Client: Which surface of the target does this binder cover?

Consultant: The target is the putative pre-16S rRNA nuclease of Streptococcus pyogenes serotype M2. Two helices of a 93-residue minibinder cover an exposed hydrophobic loop, the adjoining strand, and a helical face mixing nonpolar and charged side chains.

Client: Here is the target sequence: MRIMGLDVGSKTVGVAISDPLGFTAQGLEIIKIDEEKAEFGFTRLEELVKQYQVEQFVIGLPKNMNNTNSPRVDASITYGNHIEHLFGLPVHYQDERLTTVEAERMLIEQADISRGKRKKVIDKLAAQLILQNYLNRNF

And here is the starting binder: STGRERLREKQRRARLFAGALMIAIKNYNALRAEVERLQRDVARESDPDERAGNLAFIAFFKREMRKGAAFIRREKRRLKRMRADVRRAEAEN

Co-folded model of the target and the binder:
């Protein structure tokens, strides 16, 4: 019923939650992490899982546009393995080639220009769009 | 099991569905606000690369808005049907 969507990055985890019926995704927050310091935000995530009585997770897989895996795919799967172990809940993966969202992120990063407003907007929506696409395909 | 239990379940589902629809409307309005902000930025921006980037995001958000609008229309019709079913069940109990 309650499904939590996660957009796992090296410095943040974007969090979204489904409505109780599983039709509509809503963005909740962005948890600051530090992958290099092994600070993964599990304490905050646990609070949200309890608050919303989460039953399963969906994690985005940020594949390259040509359907190949990127380095972030392995990091996302590693994060998913950790939370499956920590919470004992099913973890599903959604191809984050949400053609539009991941492509727009890549364009921002490739431009090597401070496009901070656009990046912030995409980061705020990414977990929501990952979860919404999962809900649309599976319901 | 009982007719009263079935009625309570129908009422509960209709309330939860109305909440889900309100989330979808909120999401649509947030996208619209971002499009309006980016349109203002485009009007002020003289750097062609920044303008092109902003126009690309406007196009992206408009595509998401079209998906959201279609979803909202469909789910509004569904909610109307759910509420009619609740009224019929109330009349029977």

Consultant: All the structures and binding effects we discuss are computed, and confirming them would take experiments. Each candidate is built on and compared with the current lead, initially your starting binder.

Client: Is this binder improved by A20→M?

Consultant: It appears not; predicted binding worsens sharply. In the binder's first helix, A20 rests against target D19 and makes a backbone hydrogen bond with target T24. Methionine yields no reliable pose, suggesting too little room for it.

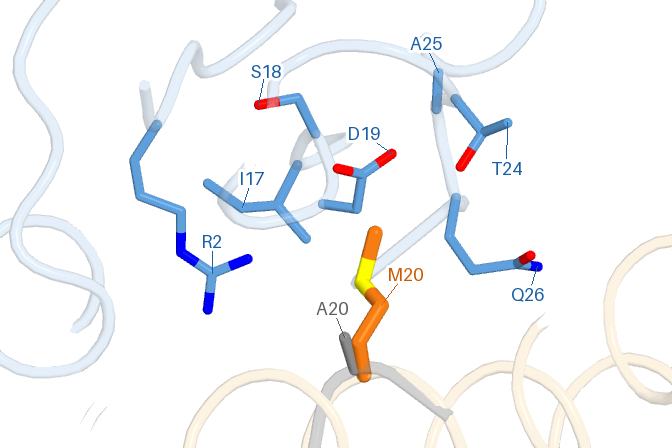
A20→M near target D19, T24 and Q26, with the old binder overlaid on the new pose, the old side chain gray, the new orange and target residues blue. Each close-up shows one of several predicted models, with close polar atoms joined by dashes; the text goes by what most predictions agree on, which may be fewer bonds.

Client: True or false: I23→N with N54→Q would cost some binding.

Consultant: True, a large loss is predicted. Binder I23 lies against target T24 and Q26, while N54 hydrogen-bonds to target R118. This candidate cannot be placed confidently. Losing nonpolar contact or lengthening the hydrogen-bonding side chain could each be responsible.

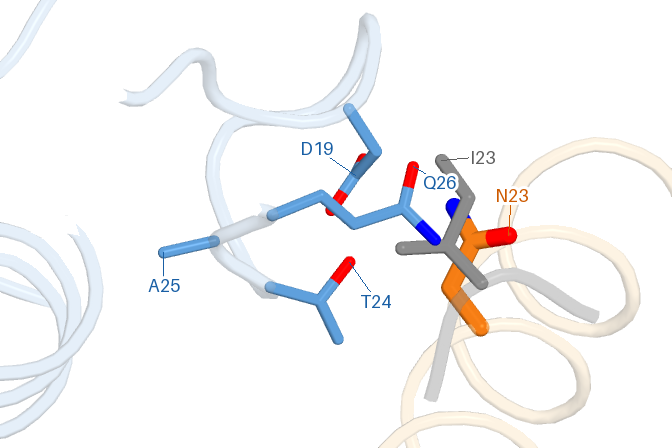
I23→N beside target T24, A25 and Q26.

Client: Pick the word for binding after F57→L: stronger or weaker?

Consultant: Stronger, by prediction, so this becomes the current lead. On the binder's second helix, F57 touches target E104, I108, R118 and I122. Leucine keeps all but E104, and may fit more easily while remaining hydrophobic.

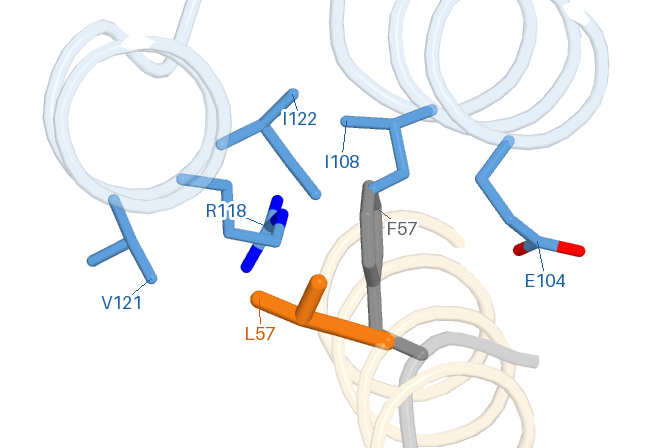
F57→L among target E104, I108, R118 and I122.

Client: Do G53→M and R63→M improve the binder?

Consultant: Apparently not; modelled binding is far weaker, with no dependable pose. Binder G53 just grazes target A111 and R118, and R63 forms a salt bridge with target E104. Either added bulk or the lost charge could explain it.

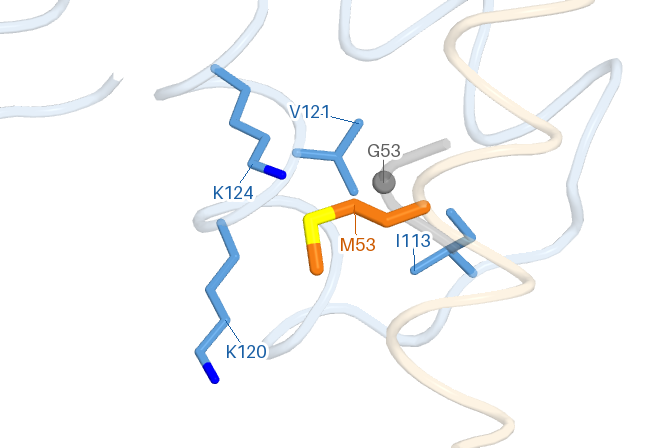
G53→M near target I113, K120, V121 and K124, with the old binder overlaid on the new pose.

Client: True or false: E50→K would sacrifice some binding.

Consultant: True, and the computed loss is large. Binder E50 pairs with target R118, despite the target's acidic D112 nearby. Lysine instead lies against target A111, D112 and I113, while binder F60 and F61 lose contact with target I122 and V121, respectively. Reversing the charge probably unsettles the neighboring packing.

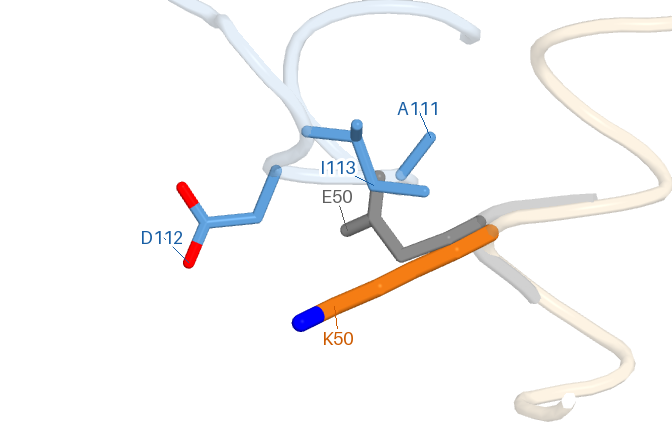
E50→K beside target A111, D112 and I113, with the old binder overlaid on the new pose.

Client: With R37→D and F61→L, is binding stronger or weaker?

Consultant: Stronger in the prediction, and both edits carry forward. Replacing binder R37 removes a positive charge near target K117. The aspartate makes no lasting contact here, but binder D41 gains a salt bridge to K117. Leucine at 61 keeps target V121 and gives up L125. Reduced repulsion may help, though neither edit is isolated.

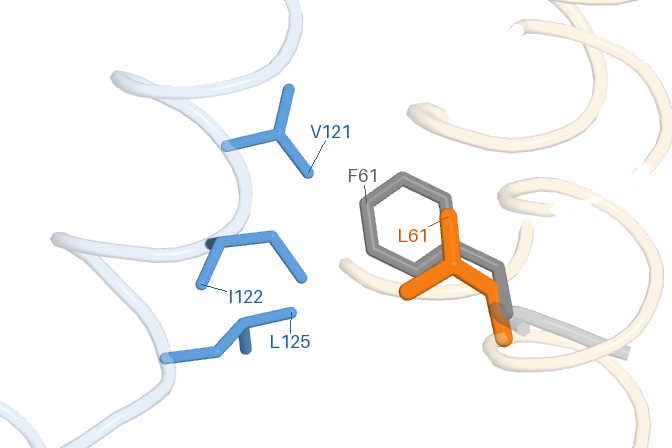
F61→L beside target V121, I122 and L125.

Client: Is the binder improved by A30→E and E75→M?

Consultant: It appears so; predicted binding strengthens, making this the current lead. Neither original residue steadily touches the target, nor does E30. M75, however, meets target F139, as binder F17 and F71 now do. That hydrophobic cluster is a plausible cause, although the edits come as a pair.

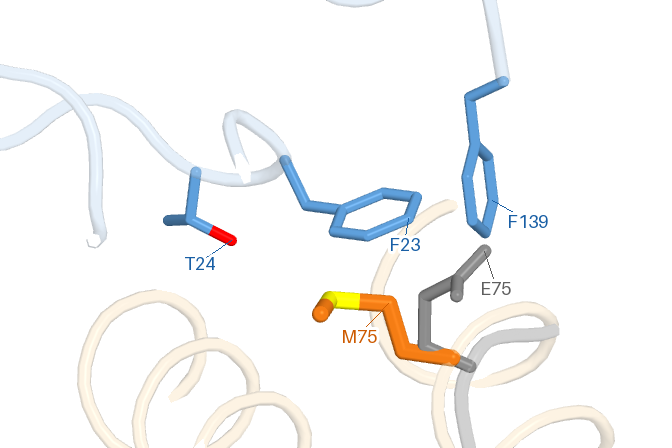
E75→M near target F23, T24 and F139.

Client: True or false: R13→I would cost some binding.

Consultant: False; binding is expected to hold about level. Binder R13 only brushes target L21, whereas isoleucine sits against it. Elsewhere, salt bridges to target R115 disappear, perhaps offsetting that contact. The current lead stays.

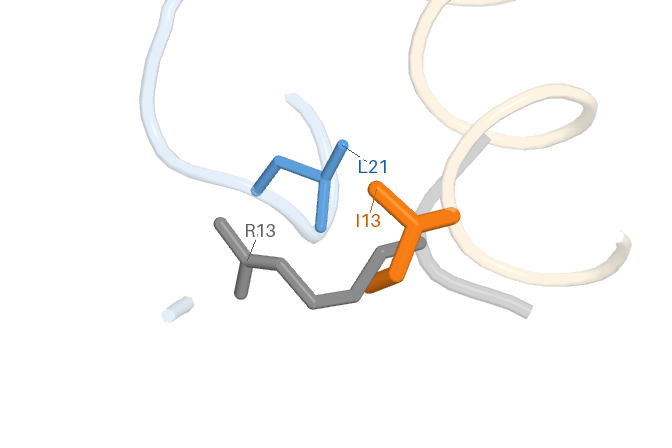
R13→I beside target L21.

Client: Stronger or weaker with N54→D and F71→Y?

Consultant: Neither; predicted binding is about equal, so neither edit is kept. At binder position 54, a hydrogen bond to target R118 becomes a salt bridge. Binder F71 touches target T24 and F139; tyrosine keeps F139, reaches target N136 and hydrogen-bonds to the backbone of target F23.

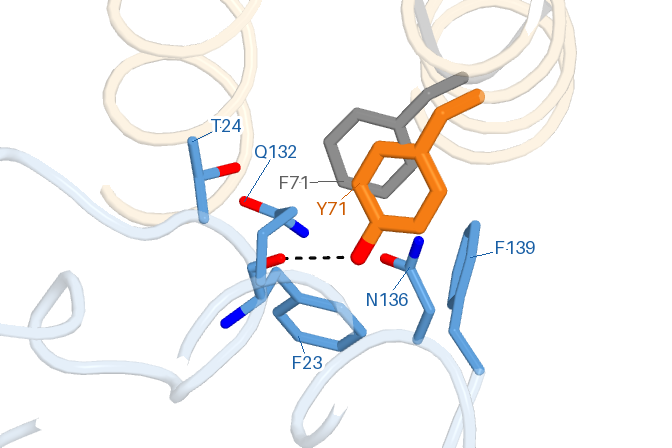
F71→Y among target F23, T24, N136 and F139.

Client: Do A20→V and E45→D improve things?

Consultant: It appears not; computed binding falls steeply. Valine touches target L21, F23 and T24 but loses alanine's D19 contact and backbone hydrogen bond. In the binder's loop, E45 forms a salt bridge with target R115, which the shorter aspartate scarcely reaches. Both edits could contribute.

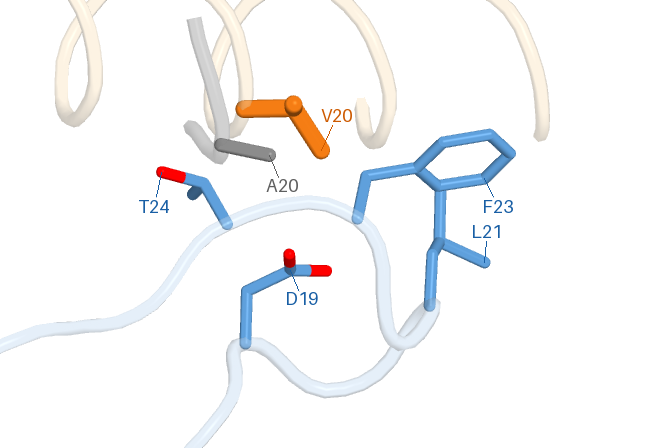
A20→V among target D19, L21, F23 and T24.

Client: True or false: R66→A would weaken binding.

Consultant: False; predicted binding is retained without a gain, so the current lead stands. Neither side chain has a persistent target contact, which probably explains the tolerance.

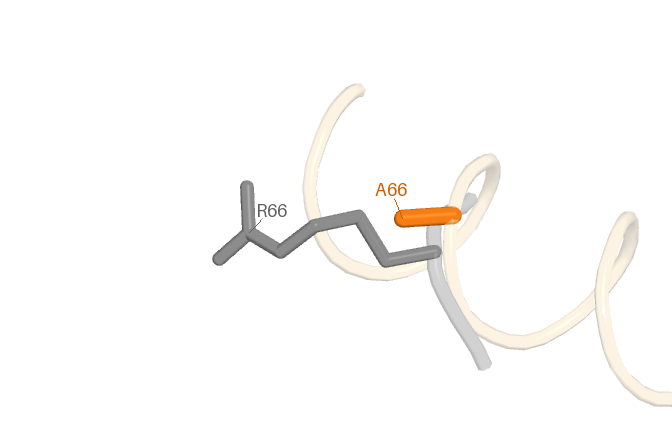
R66→A, with no target residue close enough to draw.

Client: Which word fits binding with E64→Q and F71→R: stronger or weaker?

Consultant: Neither; it is modelled as about equal. Binder position 64 keeps target L129 and adds a hydrogen bond to T100. Arginine at 71 trades target F139 for hydrogen bonds to T24, N136 and the F23 backbone. Polar contacts may compensate for lost hydrophobic ones, but the pair is not adopted.

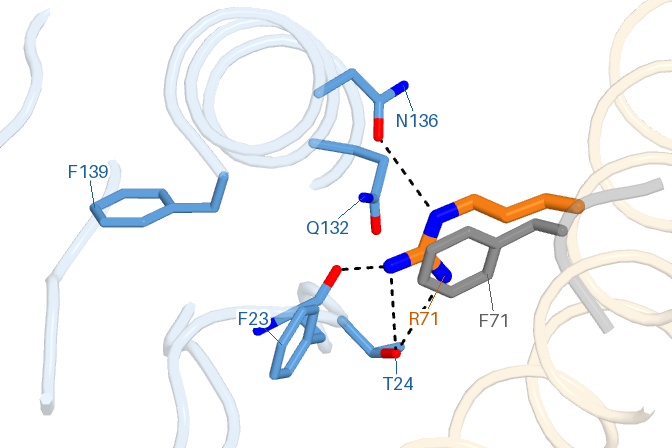
F71→R among target F23, T24, Q132, N136 and F139.

Client: Is the binder improved by L31→Y?

Consultant: It appears not; predicted binding hardly changes, so leucine stays. Both side chains meet target L125. Tyrosine adds a hydrogen bond to target Q128, which may merely replace one with water.

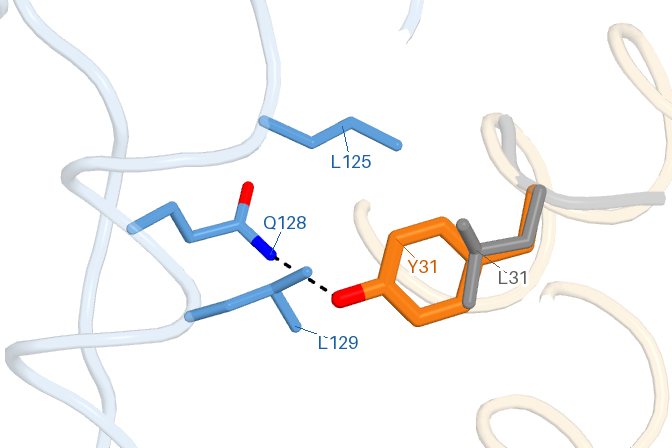
L31→Y near target L125, Q128 and L129.

Client: True or false: F17→L would cost some binding.

Consultant: False; computed binding is much the same, and the current lead remains. Leucine loses target F139 but preserves contact with L21 and F23, so an aromatic ring seems unnecessary here.

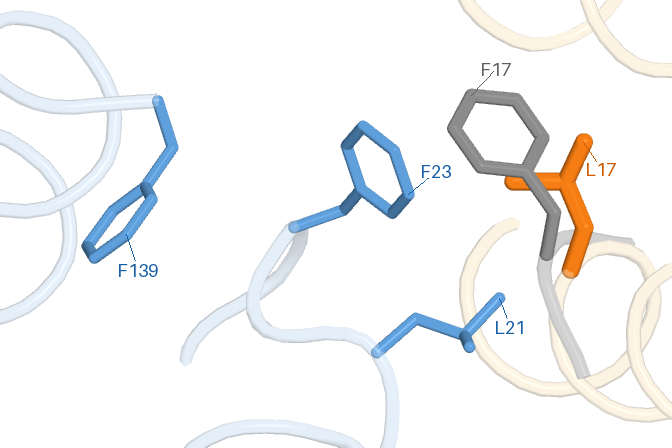
F17→L beside target L21, F23 and F139.

Client: And binding after L16→N: stronger or weaker?

Consultant: Neither, by prediction, so L16 stays. Leucine covers target P20 and L21, while asparagine touches only L21. The contacts don't clearly explain why this costs so little.

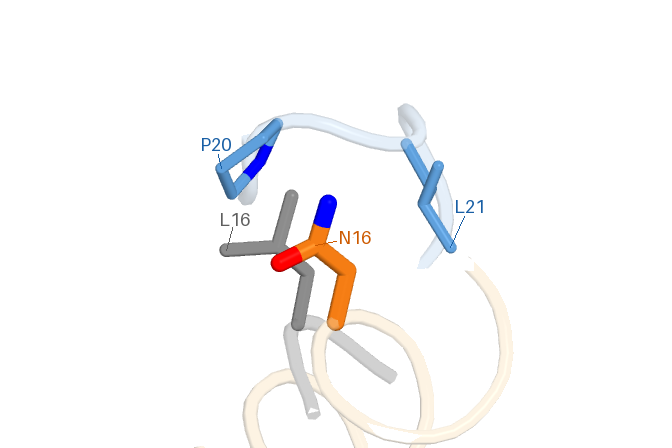
L16→N beside target P20 and L21.

Client: Do D37→E and L57→M improve the binder?

Consultant: Apparently not; expected binding is about unchanged, and neither carries forward. In the current lead, D37 forms a salt bridge with target K117, which glutamate preserves. Methionine keeps leucine's contacts with target R118 and I122, but not V121 or the backbone hydrogen bond with E104. Both edits conserve side-chain character, which may explain the tie.

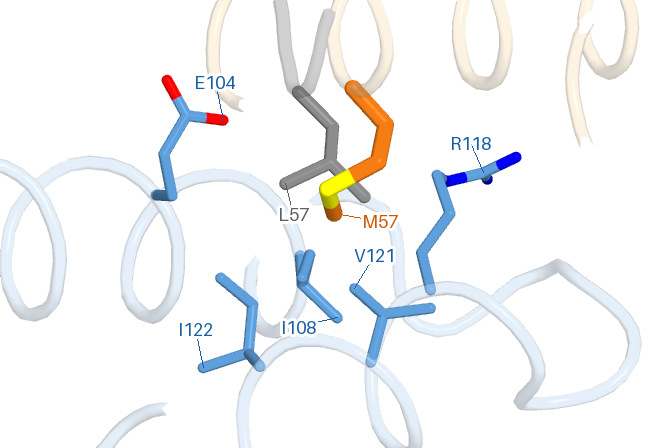
L57→M among target E104, R118, V121 and I122.

Client: True or false: F17→L with A20→H would cost some binding.

Consultant: True; predicted binding drops greatly and the pose changes. Binder L17 leaves target L21, F23 and F139, just skimming D19 and P20. Histidine lies against target I17, S18, D19 and Q26, without the T24 hydrogen bond. Since F17→L alone is tolerated, histidine's bulk is the likelier cause.

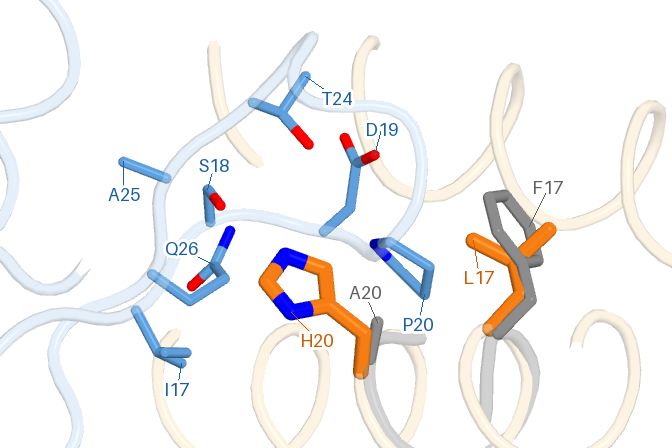
A20→H and F17→L near target I17, S18, D19, P20 and Q26, with the old binder overlaid on the new pose.

Client: Which candidate is best overall?

Consultant: The one combining A30→E, R37→D, F57→L, F61→L and E75→M. Its predicted binding is far better than the starting binder's, with a confidently modelled interface. Its sequence is: STGRERLREKQRRARLFAGALMIAIKNYNELRAEVEDLQRDVARESDPDERAGNLALIAFLKREMRKGAAFIRRMKRRLKRMRADVRRAEAEN

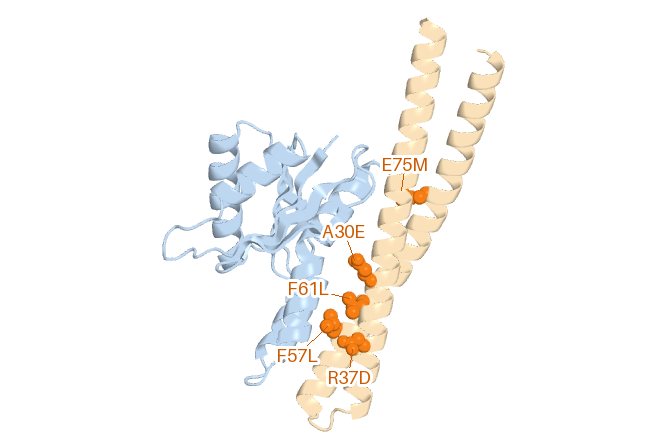
The whole final complex, with the target pale blue, the binder pale orange and side chains that differ from the start as orange spheres.

Client: So what does this target want from a binder?

Consultant: The predictions favor a small residue at binder position 20, against target D19 and T24, with binder I23 and N27 following the adjoining strand. They favor hydrophobic side chains at binder positions 57, 60 and 61 over target V121 and I122, with leucine sufficient at 57 and 61. Binder F17, F71 and M75 gather around target F139, though 17 and 71 accept alternatives.

They also favor acidic residues at binder positions 34, 37, 41, 45 and 50, facing the target's basic R115, K117, R118 and K124. They argue against enlarging position 20 or placing positive charge at 50. From paired edits only, they also suggest caution over making 23 polar, shortening 45, adding bulk at 53, lengthening 54 or removing the charge at 63.